The target, the divalent-cation tolerance protein CutA from Actinomycetes, poses a problem of mixed chemistry. The site considered here is rich in carboxylates, with aromatic rings, a few basic groups and exposed backbone among them. A binder must strip water from these groups and offer something suitable in return.

The target sequence is: MCDDVQPTAAEFVTVQTTVEDEPQAERLAAALLDAGLGACVQVSAVRSFYRWKGEVHDDPEQLLTVKTTAAAVPGIKELLTRDHPYEEPELIVQPILDGSPGYLGWVRENTIAPA

The starting design is a nanobody (VHH) with the sequence: QVQLVESGGGLVQPGGSLRLSCAASGSDFSYYARGWYRQAPGKQRELVAHITSSGKANYADSVKGRFTISRDNAKNTVYLQMNSLKPEDTAVYYCNEIKLLFPGSEDEEDLFPLSWGQGTQVTVSS

Residues are numbered sequentially along each chain, without an antibody numbering scheme. All structures and effects described here come from computational prediction, and none is measured.

Initially, the binder's CDR1 meets the target around Q24 and R27, and CDR2 hydrogen-bonds to target E20, D21 and Q24. CDR3 runs along target P85 to E88, passes the rings of Y50 and W52, and presents acidic side chains to target K53. Each step mutates the working design, the best so far, and is compared with it.

## Step 1: P103R and F112R

The CDR3 mutations P103R and F112R are together predicted to improve binding. Binder P103 lies against target E61 and Y86, with a backbone hydrogen bond to Y50. Arginine stays near all of these, forms salt bridges with target E61 and E90, and hydrogen-bonds to T18. At position 112, arginine turns a simple contact with target E87 into a salt bridge, while binder K99 loses its own bridge there. Charge complementarity plausibly explains the gain, though the mutations cannot be credited separately. Both enter the working design.

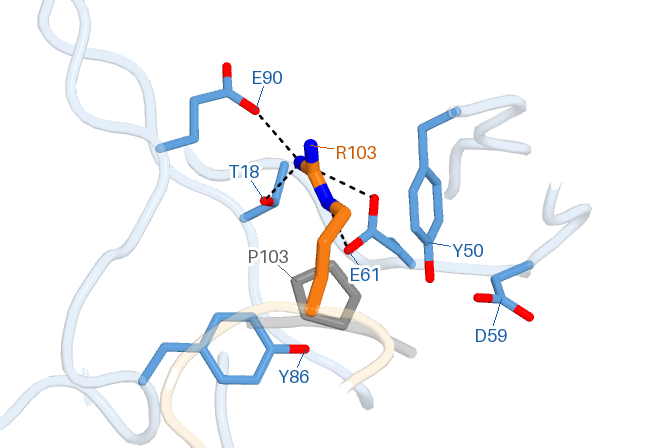
P103R is shown with target T18, Y50, E61, Y86 and E90, with the old side chain gray, the new one orange and target residues blue. Each close-up shows one of several predicted models, with close polar atoms joined by dashes; the text goes by what most predictions agree on, which may be fewer bonds.

## Step 2: K99M and S105I

Combining K99M and S105I in CDR3 is predicted to be severely damaging. Binder K99 donates hydrogen bonds to the backbone of target T81 and H84. Methionine still rests against target Y86 and E87 but has no ammonium group to satisfy those carbonyls, a likely cost. Meanwhile, I105 exchanges serine's faint contact with target W52 for no lasting contact. Neither mutation is kept.

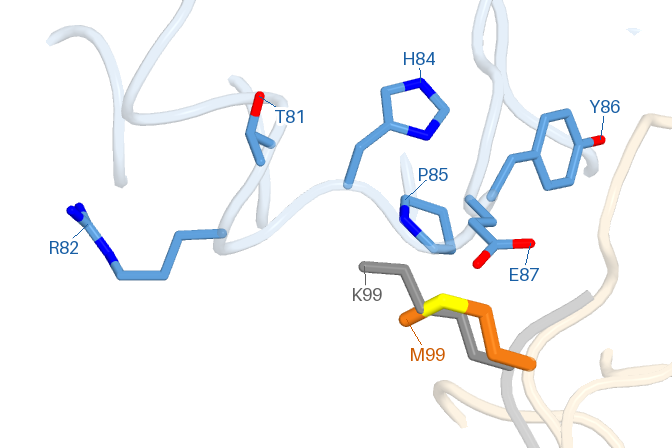
K99M is shown with target T81, H84, P85, Y86 and E87.

## Step 3: R103P and R112K

The calculation disfavors R103P with R112K. Lysine preserves the salt bridge to target E87, but the restored proline gives up the bridges to E61 and E90 and the hydrogen bond to T18. Position 103 thus seems the likelier source of the loss, and both arginines stay.

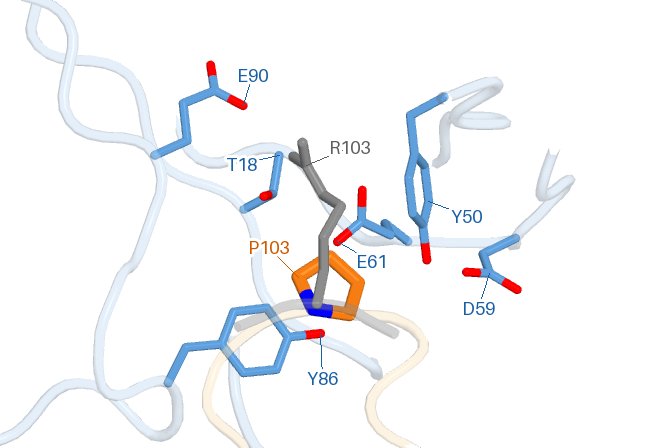
R103P is shown with target T18, Y50, E61, Y86 and E90.

## Step 4: F102G and R103P

Pairing F102G with R103P leaves predicted binding essentially unchanged. Proline again forfeits the salt bridges at 103, and glycine removes a ring that lay against target W52 and E88. Binder L101 now reaches W52, and K99 replaces R112 in bridging to target E87. Glycine's flexibility may offset the missing arginine, which is evidently dispensable in this context. The working design stands.

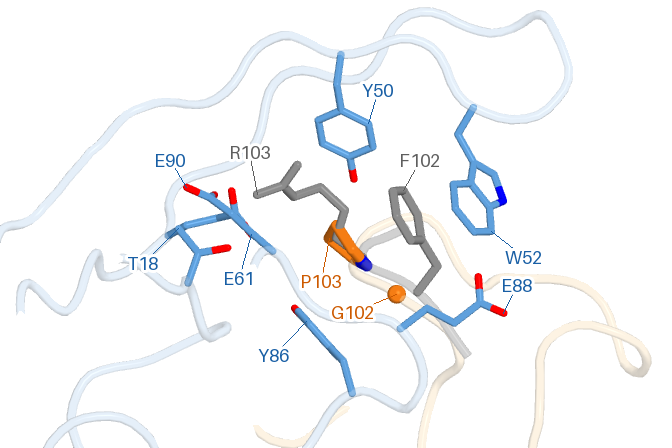
R103P and F102G are shown with target Y50, W52, E61, Y86, E88 and E90.

## Step 5: S53N and L100P

S53N in CDR2 and L100P in CDR3 are jointly predicted to impair binding. The small hydroxyl of binder S53 sits within a hydrogen-bonding pocket of target E20, D21 and Q24, whereas the longer asparagine engages only Q24. Proline at 100 retains the contact with target Y86 and the backbone bond to E87. The thinner CDR2 network is the more visible loss, but proline may contribute. The pair is discarded.

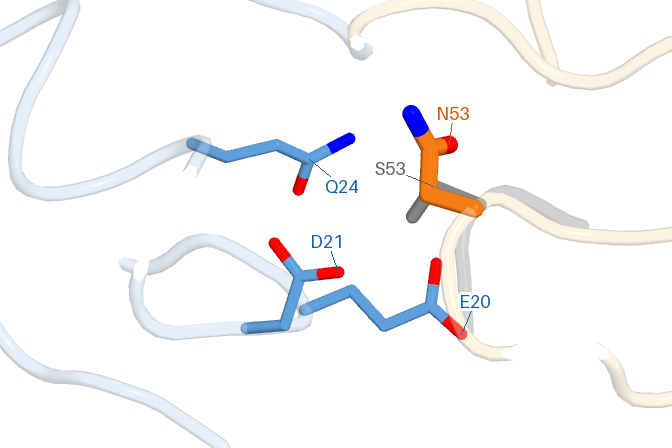
S53N is shown with target E20, D21 and Q24.

## Step 6: L100I

On its own, L100I is predicted to diminish binding. Both isomers touch target Y86 and pair with the backbone of E87, so the contacts offer no explanation. Branching next to the main chain may fit this stretch less comfortably. Leucine is retained.

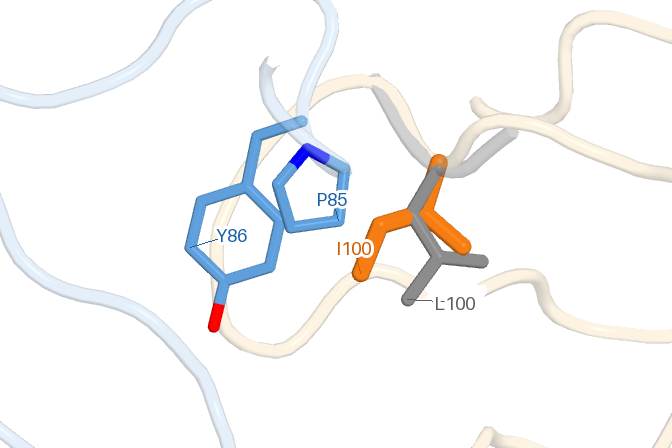
L100I is shown with target P85 and Y86.

## Step 7: L100M and L101P

L100M with L101P is strongly disfavored by the calculation. The original leucines hold CDR3 to target E87 and E88 through backbone hydrogen bonds, while the mutant cannot be placed reliably on the target. Proline lacks an amide hydrogen and restricts the chain, so it could disrupt this pairing at 101, although methionine's share is unknown. Both leucines remain.

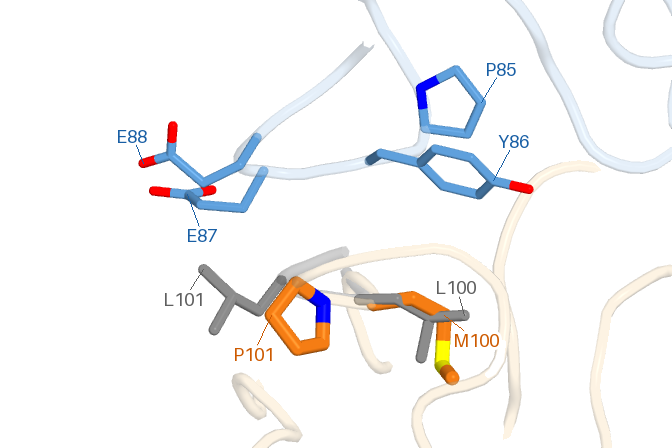
L101P and L100M are shown with target P85, Y86, E87 and E88.

## Step 8: D107W and D110A

Introducing D107W and D110A into CDR3 is predicted to impair binding greatly. Each aspartate forms a salt bridge with target K53. Tryptophan instead lies against target W52 and K53, and alanine only grazes W52. The added nonpolar surface apparently cannot replace the charge pairing, and the mutations are dropped.

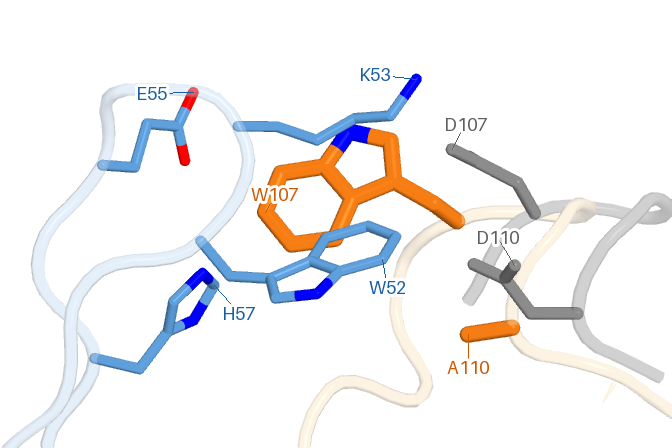
D107W and D110A are shown with target W52, K53, E55 and H57.

## Step 9: G104I

The single CDR3 mutation G104I is predicted to be damaging. Glycine offers a backbone hydrogen bond to target Y50, which isoleucine trades for side-chain contact with Y50, W52 and H57. Binder R103 also loses its bond to target T18 and finds S48. The loop may need a conformation that glycine adopts more easily, so G104 stays.

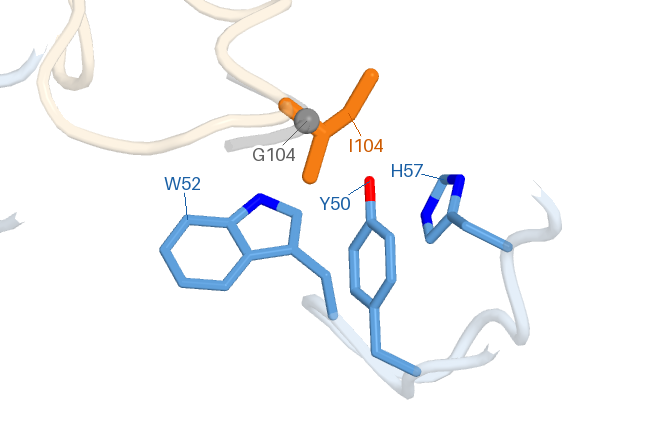
G104I is shown with target Y50, W52 and H57.

## Step 10: D110Q

D110Q is disfavored by the calculation. The neutral amide rests against target W52 and abandons aspartate's salt bridge to K53. Binder D107 gains contacts with W52, but these do not compensate. This isolated change suggests that the negative charge at 110 matters, and aspartate is kept.

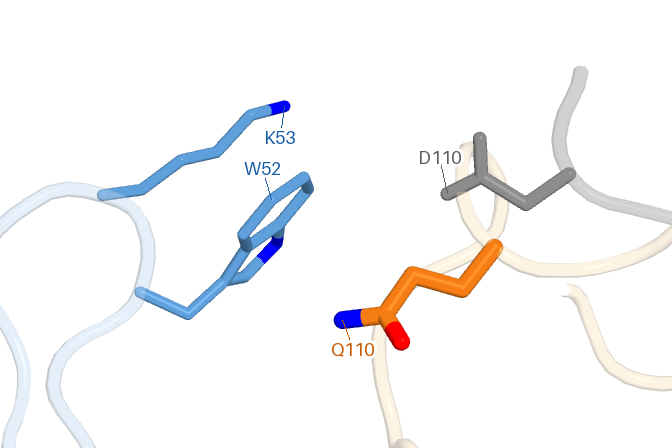
D110Q is shown with target W52 and K53.

## Step 11: S105I and R112Y

Together, S105I and R112Y are predicted to diminish binding. Isoleucine here makes fuller contact with target W52 than serine does. Tyrosine still touches target E87 but cannot form a salt bridge, a role that passes to binder K99. Binder L101 also loses its backbone bond to E87. Poorer engagement of that residue could explain the result, though either mutation may be responsible. Neither is adopted.

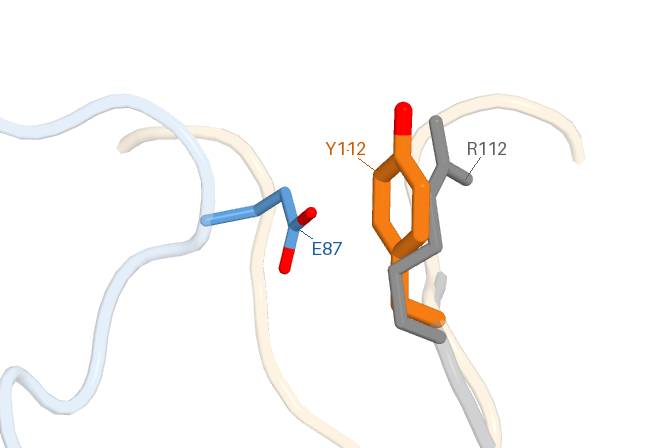
R112Y is shown with target E87.

## Step 12: D107Y and D110K

The calculation disfavors the combination of D107Y and D110K. Tyrosine meets target H57, while lysine hydrogen-bonds to Y50 and leans on W52. The aspartates' bridges to target K53 disappear, and binder E106 comes close to the like-charged target D59. As in step 8, new aromatic contacts seem a poor exchange for charge pairing, and the working design is unchanged.

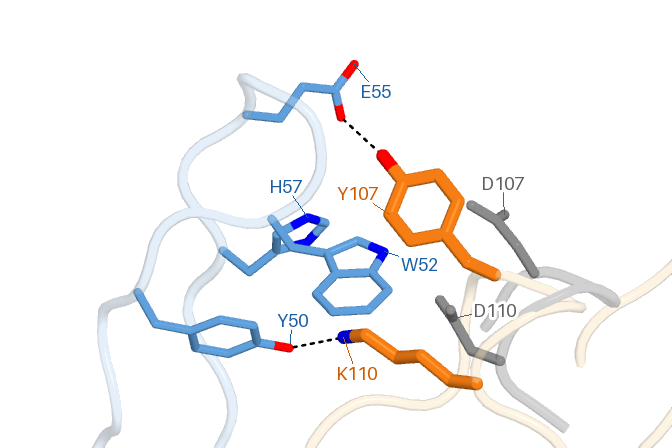
D107Y and D110K are shown with target Y50, W52, E55 and H57, with the old binder laid onto the new pose.

## Step 13: L100P and S105G

L100P with S105G is predicted to impair binding. Proline keeps the backbone bond to target E87 but this time loses contact with Y86. Glycine, like serine, merely brushes target W52. Every replacement of L100 has now appeared in a disfavored design, which suggests that leucine's shape suits this spot, although only isoleucine is tested alone. Both mutations are set aside.

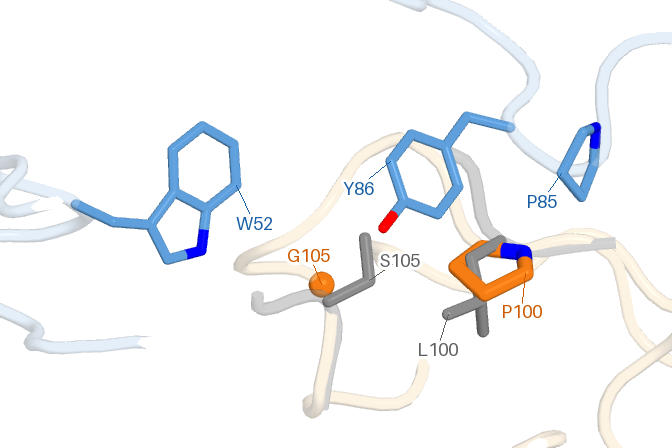
L100P and S105G are shown with target W52, P85 and Y86.

## Step 14: T52R

T52R in CDR2 is predicted to boost binding. Threonine hydrogen-bonds to target E20, whereas arginine lies along that side chain and forms a salt bridge with it. Binder S54 loses a backbone bond to E20, and the backbone bond of binder G104 moves from target Y50 to W52. The gain belongs to this mutation alone and probably reflects the new charge pair. R52 joins the working design.

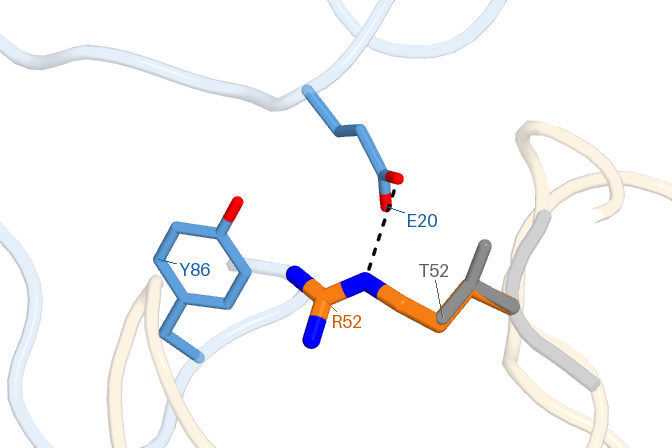
T52R is shown with target E20 and Y86.

## Step 15: Y31M and F102G

Y31M in CDR1, combined with F102G in CDR3, is predicted to be advantageous. Methionine gives up tyrosine's hydrogen bond to the backbone of target D83 but keeps the contacts with Q24, R27 and P85. Its flexible, nonpolar chain also reaches target L28. Glycine sheds the ring that lay against target Y50 and W52, while binder R103 gains a backbone bond to Y50 and binder R52 a hydrogen bond to target Y86. Better nonpolar fit and a freer loop may both help, the latter consistent with step 4. Both mutations are carried forward.

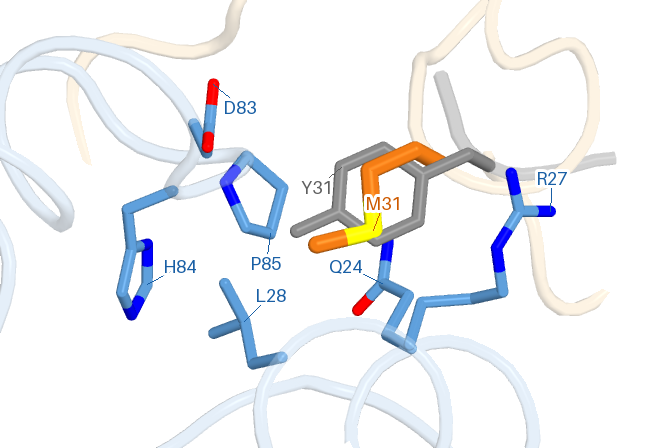
Y31M is shown with target Q24, R27, L28, D83, H84 and P85.

## Step 16: L101I and D110V

L101I and D110V together are predicted to diminish binding sharply. Isoleucine preserves the backbone pairing with target E87 and E88 but loses leucine's side-chain contacts with them and with W52. Valine makes no persistent contact, forfeiting aspartate's hydrogen bond to target W52 and salt bridge to K53. Both losses plausibly contribute, and neither mutation is kept.

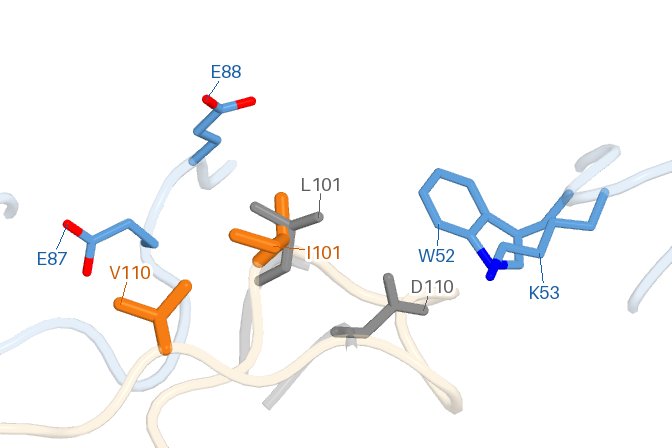
L101I and D110V are shown with target W52, K53, E87 and E88.

## The final design and what the target asks of a binder

The best design overall emerges from step 15 and carries Y31M, T52R, F102G, P103R and F112R. It is predicted to bind far better than the start, with a confidently modelled interface.

Its sequence is: QVQLVESGGGLVQPGGSLRLSCAASGSDFSMYARGWYRQAPGKQRELVAHIRSSGKANYADSVKGRFTISRDNAKNTVYLQMNSLKPEDTAVYYCNEIKLLGRGSEDEEDLRPLSWGQGTQVTVSS

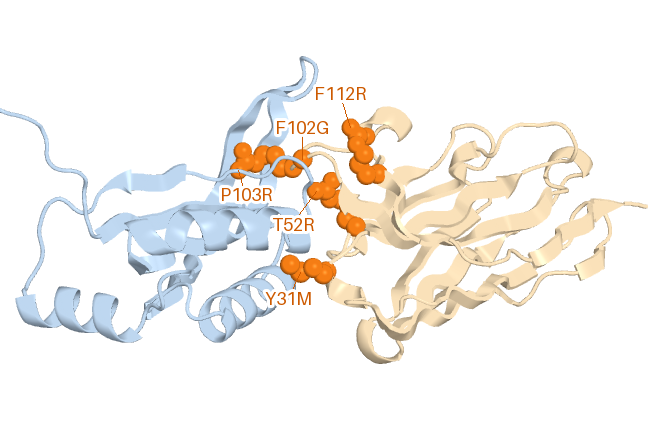
The final complex is shown with the target pale blue, the binder pale orange and the side chains that differ from the start as orange spheres.

The predictions favor charges matched to their local partners. Arginine suits binder position 52 opposite target E20 and, on evidence from paired mutations, 103 opposite E61 and E90 and 112 opposite E87. Target K53 calls for the reverse, an acidic cluster of binder D107, E109 and D110, with the clearest evidence at 110.

At the center, the predictions favor leucines at binder 100 and 101, pairing with the target backbone from P85 to E88, and lysine at 99 to meet the carbonyls of target T81 and H84. Glycine suits binder 104 and, with methionine at 31, also 102. That methionine fits beside target L28 and P85, while binder S53 supplies a small hydroxyl for target E20, D21 and Q24.

The calculations argue against proline or branching near the backbone at binder 100 and 101, against isoleucine at 104, and against trading the acids facing target K53 for more contact with the neighboring aromatic rings.